The target is the small subunit of 3-isopropylmalate dehydratase: MEALSQIEGRAIPYGAKNVDTDVIVPAHWLKTITREGLGRGAFETLREVPDNIFDSEEFAGAPILIAGDNFGCGSSREHAAWALLDLGIRAVIAPSFSDIFSSNAFKNGIVTVVLSQYEVDRLMEVAQSDPIAVDLETQTVVTPFQDRFPFEIDPFRKHCLLNGLDEVGLTLTRDAAIADYESRQKTQTPWLTTGTERAA

The starting binder is a nanobody, numbered sequentially along its chain: QVQLQESGGGLVQAGGSLRLSCAASGYPFSNLIMGWYRQAPGKEREFVAAITFVSLTGYADSVKGRFTISRDNAKNTVYLQMNSLKPEDTAVYYCAADPPDDPPGYMYWGQGTQVTVSS

A model of the two together, with the target as the first chain:
Amino acid sequence: MEALSQIEGRAIPYGAKNVDTDVIVPAHWLKTITREGLGRGAFETLREVPDNIFDSEEFAGAPILIAGDNFGCGSSREHAAWALLDLGIRAVIAPSFSDIFSSNAFKNGIVTVVLSQYEVDRLMEVAQSDPIAVDLETQTVVTPFQDRFPFEIDPFRKHCLLNGLDEVGLTLTRDAAIADYESRQKTQTPWLTTGTERAA
Amino acid sequence: QVQLQESGGGLVQAGGSLRLSCAASGYPFSNLIMGWYRQAPGKEREFVAAITFVSLTGYADSVKGRFTISRDNAKNTVYLQMNSLKPEDTAVYYCAADPPDDPPGYMYWGQGTQVTVSS
């Protein structure tokens, strides 16, 4: 993935709480095996409303999304992270994220930034008219009005994002090790793998 | 410690222009979030303009369209170009610096430079 230290631009002041992955990308988009074009399905139901914020020219290409508490709840579909990425989102700021969404976002080079509701409310206000920046090096969100909001990030995730290290590559290496173990299992205990598969 | 020195203040007639400068030292300037604040007699210090380390700029509503903040990282200097000055702009103008690795809300201040706009 591309190395990422600073994300700057307009932030979409969405602010909604308990946004599940079906809101982020409706289930009918999950039939596609390609990531390209999933951004058209991002927030599709919300975008049916005239003058919705996601189709606003003001926020076109905005790299930052501001959401409410418990963003990415519901099912654990990586398609939600793909849809956000294809829409151009590189950071999501919210009071909290589901753990599985946070993991899927990280795998796709999307920064999940946890700030207090008070700090999120301030950013919602600024985002109405002005850009903001997320800086990974200093772990801060900054506004053009001298606001600075520090955030915590897992040191491993920070290292990977700053250096462009591909979490998918690390997962594939682990999957290769698992596949090797399963191959050895089949040659040594073939009856176990047949019965186990039906029980799974 | 960040050290800040303002210059460029003075007396100007309404409708005139001034350019304030603030030279910074003691911290990598390109990492500083720089701002201008002002304090009129008997009033609280108020925000005027700021510029981030990625050159995003913000302005108080009272100065939008008239003032322009800029930075020159090669000279370790932030500027405030003040055009179409009004008597209401009369104040002591302070340069402020916010180093990102300090606690939020800790800012370093210059000594201030007087701007007086006569009617």

Every structure and binding effect described here is a computed prediction, and none has been measured.

D98Q: keep or toss, binding-wise? Toss; predicted binding worsens sharply. In the starting binder, D98 in CDR3 lies against the target's R148 and forms a salt bridge with it. Glutamine can form hydrogen bonds but has no negative charge, and the variant has no reliable placement on the target. The charge pair is probably an important anchor.

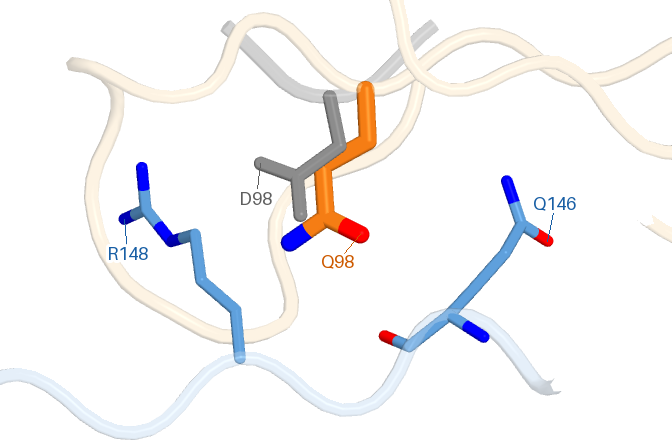
D98Q beside target Q146 and R148, with the old side chain in gray, the new one in orange and the target's residues in blue. The close-ups each come from a single predicted structure, whose polar contacts are dashed; a bond that most other predictions lack is treated as absent in the text.

Assume P103A is introduced. Is binding to the target predicted to drop? Yes, and steeply. P103, also in CDR3, makes a backbone hydrogen bond to target R148, whereas the alanine variant settles into no convincing complex. Proline restricts the backbone, so its ring may help hold the loop in the shape that meets this arginine.

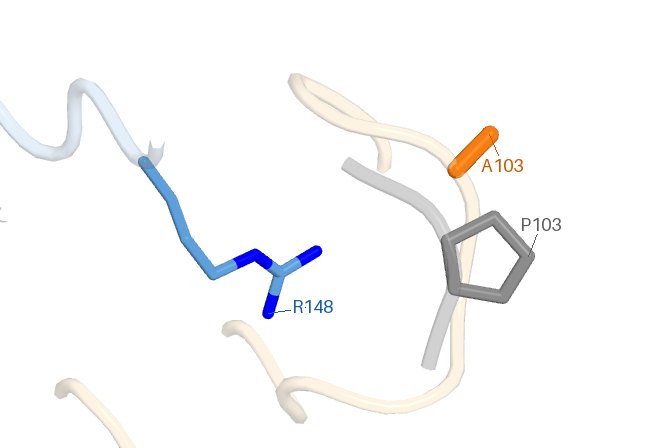
P103A, shown with target R148.

Which direction does the predicted affinity move with P100F? Far downward. P100 in CDR3 rests against target T138 and makes a backbone hydrogen bond to target R148. With phenylalanine, the binder's position becomes uncertain. A large, rigid aromatic side chain may fit poorly here, though this trial alone cannot separate that from the loss of proline.

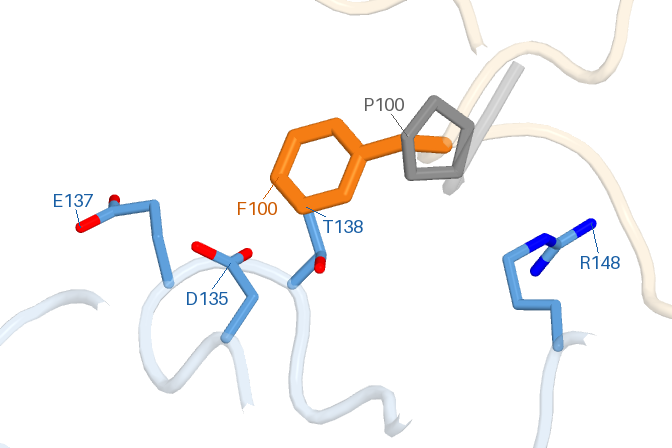
P100F laid onto the parent's pose, near target D135, E137, T138 and R148.

Where does the G58A variant stand in predicted binding relative to the parent sequence, the best design so far? Far behind it. G58 in CDR2 forms a backbone-to-backbone hydrogen bond with target P144, and no dependable binding arrangement emerges with alanine. Such a close approach may leave no room for a methyl group, or may need backbone angles that suit only glycine.

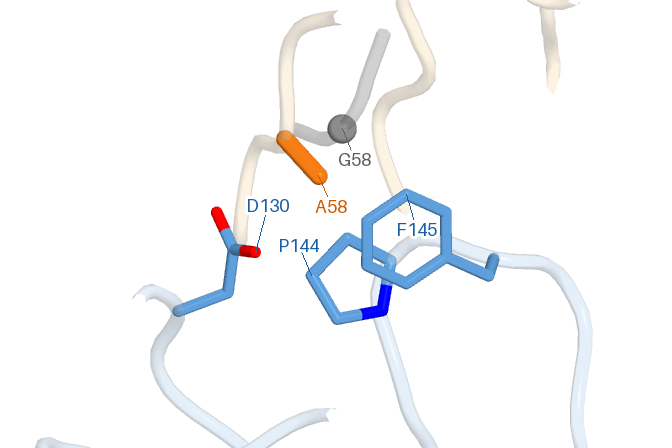
G58A with target D130, P144 and F145.

I33M: keep or toss? Keep; predicted binding improves. I33 in CDR1 packs against target V142, Q146 and R148, with a backbone hydrogen bond to Q146. Methionine retains that bond and the packing against V142 and Q146, though in this model it leaves R148. It gains no new partner, so the benefit may come from a flexible, unbranched side chain fitting the surface better. I33M joins the parent sequence.

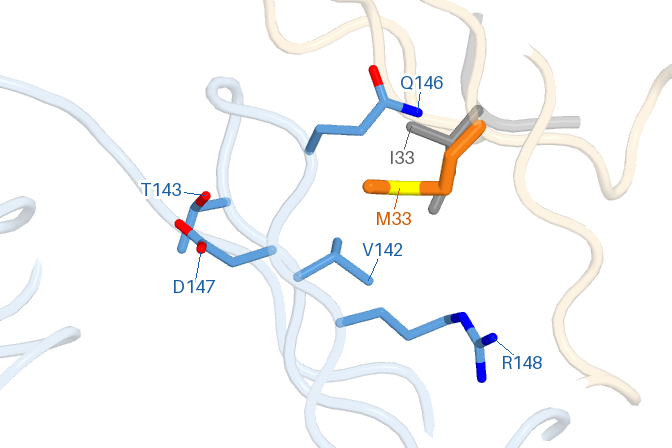
I33M alongside target V142, Q146 and R148.

Suppose P100I is added. Is binding predicted to drop? No, it is predicted to rise. Isoleucine preserves the contact with target T138 and the backbone hydrogen bond to target R148, and also packs against that arginine. In CDR2, L56 takes over from V54 in touching target E8. Proline thus appears dispensable at position 100, where a medium-sized aliphatic side chain may fit as phenylalanine does not. The parent sequence now carries I33M/P100I.

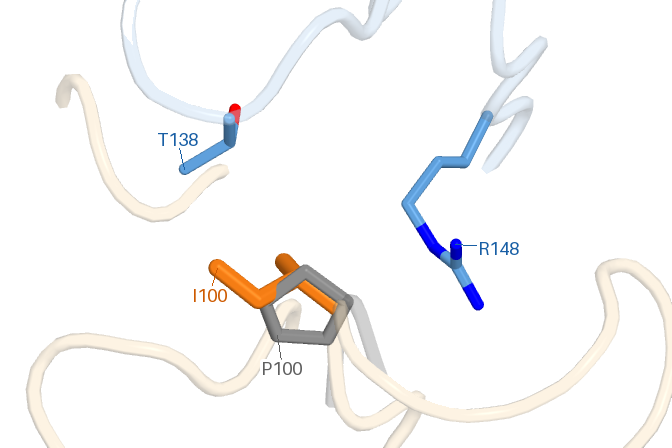
P100I next to target T138 and R148.

Which way does the modelled affinity move with D102E? It stays about where it is. Aspartate and glutamate at this CDR3 position both make a backbone hydrogen bond to target R148, which may be why the extra length matters little. Elsewhere, binder F53 gains contact with target T138 while binder A50 loses contact with target F145. The parent sequence keeps D102.

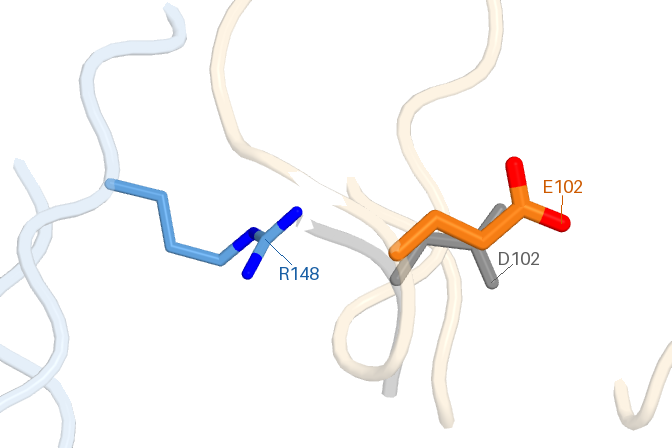
D102E, shown with target R148.

How does T52N compare with the parent sequence in predicted binding? It falls far behind. T52 in CDR2 sits against target V142, a nonpolar strand residue, and the asparagine variant cannot be placed with confidence. Asparagine is similar in size but has a polar amide and no methyl group, which probably makes it a poor neighbor for valine.

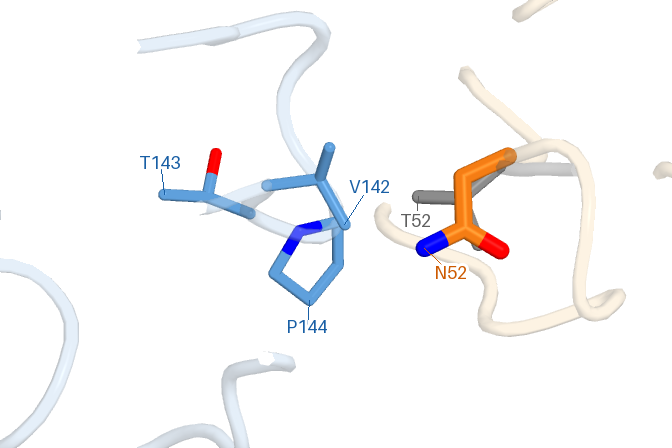
T52N laid onto the parent's pose, beside target V142, T143 and P144.

T57F: keep or toss, as far as binding goes? Keep; binding is predicted to improve. Threonine and phenylalanine at this CDR2 position both merely graze target P144, so the direct contacts do not explain the gain. Nearby, however, binder S55 gains a hydrogen bond to target E8, and binder L56 comes to rest against target V142. The replacement may act by adjusting how the loop sits. The parent sequence becomes I33M/T57F/P100I.

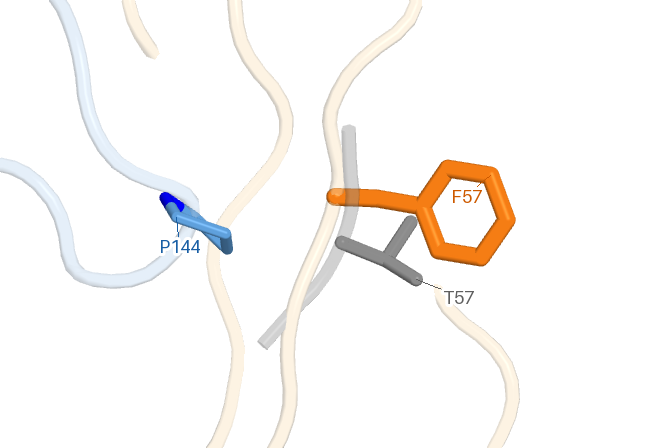
T57F near target P144.

If V54R is introduced, is binding expected to drop? Yes, by a wide margin. In the current parent sequence, V54 in CDR2 leans on target Q6, while the arginine variant yields no trustworthy complex. A long, charged side chain may be hard to accommodate where compact, nonpolar valine meets the target's strand.

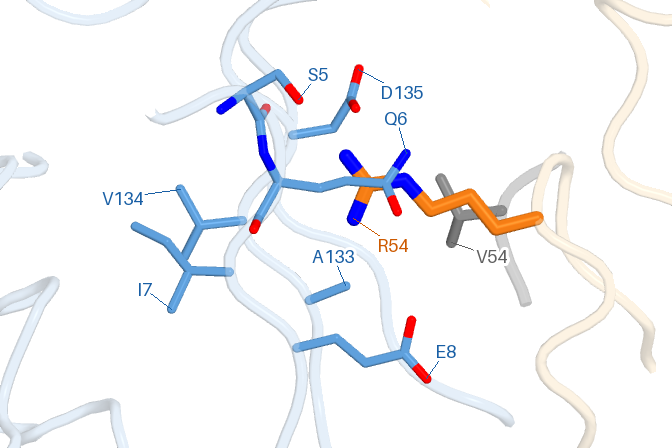
V54R laid onto the parent's pose, among target residues including Q6, E8, A133 and D135.

Which direction does the predicted affinity take when G58A is made in this newer parent sequence? Sharply downward. The glycine's backbone still bonds to the backbone of target P144, and alanine again leaves the binder without a well-defined position. The replacements carried forward evidently do not relieve the constraint, which strengthens the case for a local need for glycine.

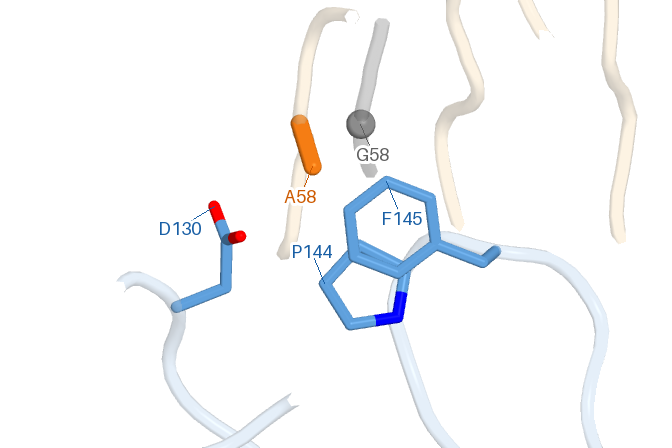
G58A in the newer parent sequence, with target D130, P144 and F145.

Where does P99W stand against the parent sequence in computed binding? Behind it. Tryptophan keeps the backbone hydrogen bond that P99 in CDR3 makes to target R148. Around target Q146, binder G35 loses its backbone hydrogen bond and the framework residue Y37 gains a hydrogen bond. Exchanging a rigid proline for a bulky residue may shift the binder's seating, though these contacts do not establish the cause.

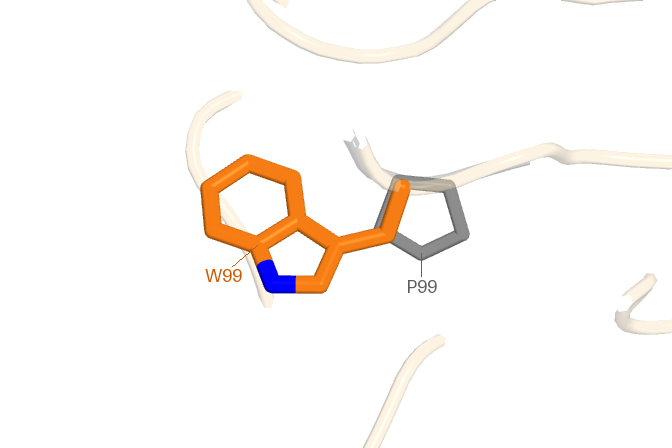
P99W, with no target residue close enough to be drawn.

M33N: keep or toss? Toss; predicted binding becomes much worse. In this parent sequence, M33 packs against target V142, Q146 and R148 and makes a backbone hydrogen bond to Q146. The shorter, polar asparagine only brushes those residues. Binder G35 and S55 also lose their hydrogen bonds to target Q146 and E8, and binder F53 parts from target V142. A hydrogen bond gained between binder Y37 and target Q146 does not compensate. Nonpolar bulk at position 33 appears to support the surrounding interface.

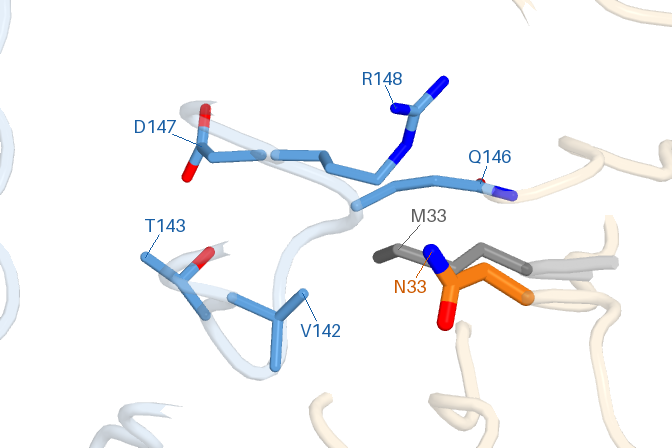
M33N alongside target V142, Q146 and R148.

Assume D102E is introduced now that T57F is present. Is binding predicted to drop? No, it is predicted to stay roughly level. The backbone hydrogen bond to target R148 persists, and binder P104 picks up a contact with the same arginine. An added contact does not necessarily make a better design, and the parent sequence stays as it is.

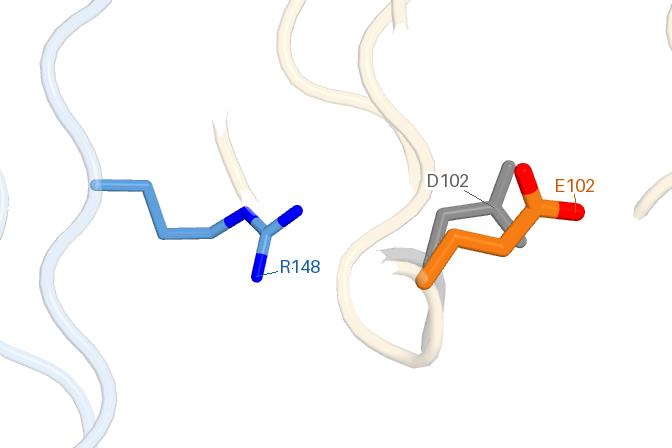
D102E in the newer parent sequence, beside target R148.

Which way does the expected affinity move with V54S? A long way down. Serine is small and polar, offering little of the surface that valine presents to target Q6, and no credible bound arrangement results. Since arginine also fares badly, excess size cannot be the whole explanation. Valine's nonpolar, branched shape may matter for packing or for the conformation of CDR2.

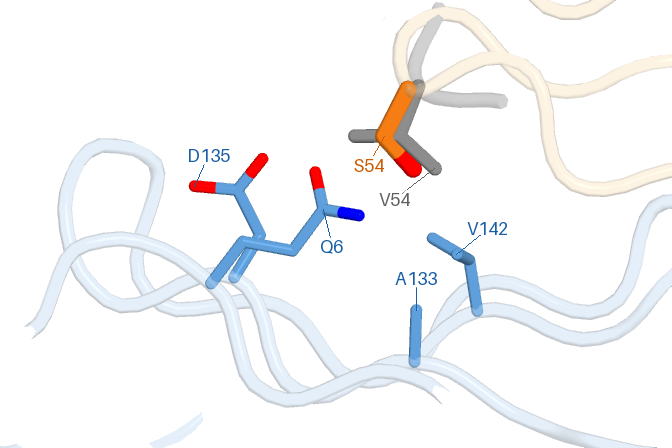
V54S with target Q6, A133, D135 and V142.

Where does P103M place relative to the parent sequence in predicted binding? Behind it. By this trial P103 has only glancing contact with target R148, as does the methionine that replaces it, so direct contacts do not account for the loss. Together with the alanine trial, the result suggests that this proline mainly helps to shape CDR3.

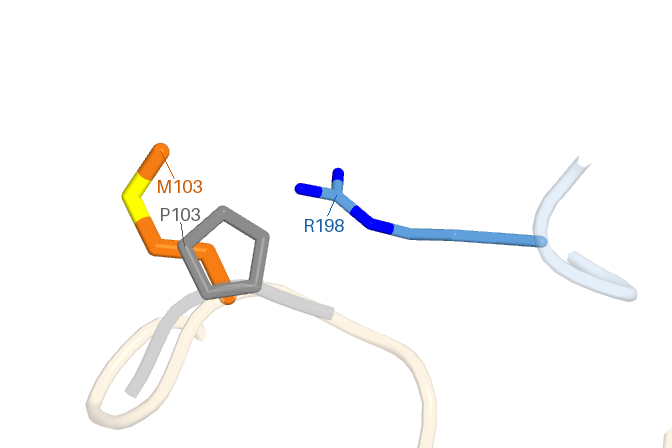
P103M, shown with target R198.

F53G: keep or toss, binding-wise? Toss; modelled binding worsens greatly. F53 in CDR2 lies across target D135, T138 and V142, and the glycine variant finds no reliable seat on the target. Glycine removes the whole aromatic surface and loosens the backbone, and either effect could contribute.

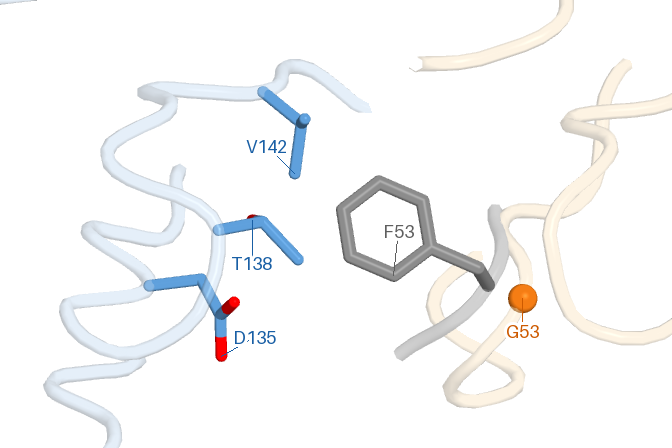
F53G laid onto the parent's pose, near target D135, T138 and V142.

Suppose D102S is made. Is binding predicted to fall? No, it is predicted to hold about steady. Serine keeps the backbone hydrogen bond to target R148, although binder L56 loses its contact with target V142. Unlike position 98, position 102 can apparently give up its negative charge at little cost, which fits a role played through the backbone. The replacement is not carried forward.

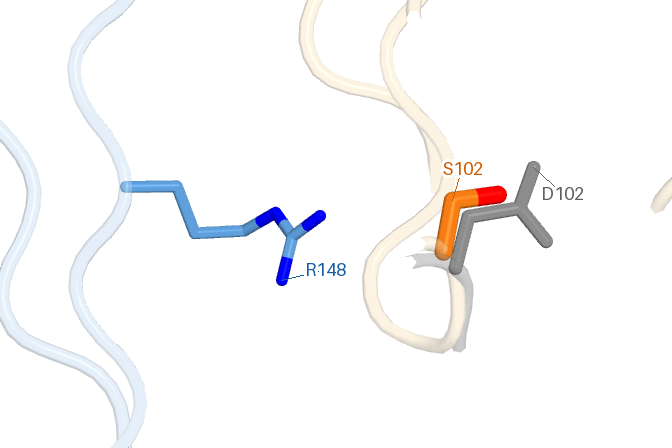
D102S beside target R148.

The best design overall is the I33M/T57F/P100I variant: QVQLQESGGGLVQAGGSLRLSCAASGYPFSNLMMGWYRQAPGKEREFVAAITFVSLFGYADSVKGRFTISRDNAKNTVYLQMNSLKPEDTAVYYCAADPIDDPPGYMYWGQGTQVTVSS

It is predicted to bind far better than the starting nanobody, and its modelled interface carries moderate confidence.

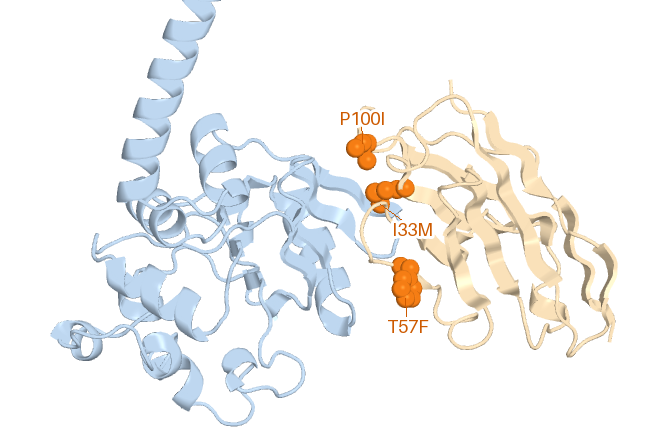
The whole final complex, with the target in pale blue, the binder in pale orange and the side chains of I33M/T57F/P100I as orange spheres.

The predictions favor a binder that covers target V142 and Q146 with well-fitted, largely nonpolar side chains. At binder position 33, methionine does better than isoleucine and much better than asparagine. In CDR2, T52 and aromatic F53 also meet target V142, compact V54 meets target Q6, and G58 lets the backbone pair with target P144. Phenylalanine is favored over threonine at 57, perhaps indirectly. Binder F47, A50, S55, L56, P104 and M107 also touch the target, but no trial tests their preferences.

At target R148, the predictions favor a CDR3 that supplies a negative charge at 98, a medium-sized aliphatic side chain at 100 and prolines at 99 and 103, which probably arrange the loop's backbone for hydrogen bonding. Position 102 accepts aspartate, glutamate or serine about equally. The changes to avoid in the binder, on these predictions, are neutralizing D98, putting large aromatics at 99 or 100, replacing P103, making positions 33, 52 or 54 more polar, removing the ring of F53, and adding even a methyl group at G58.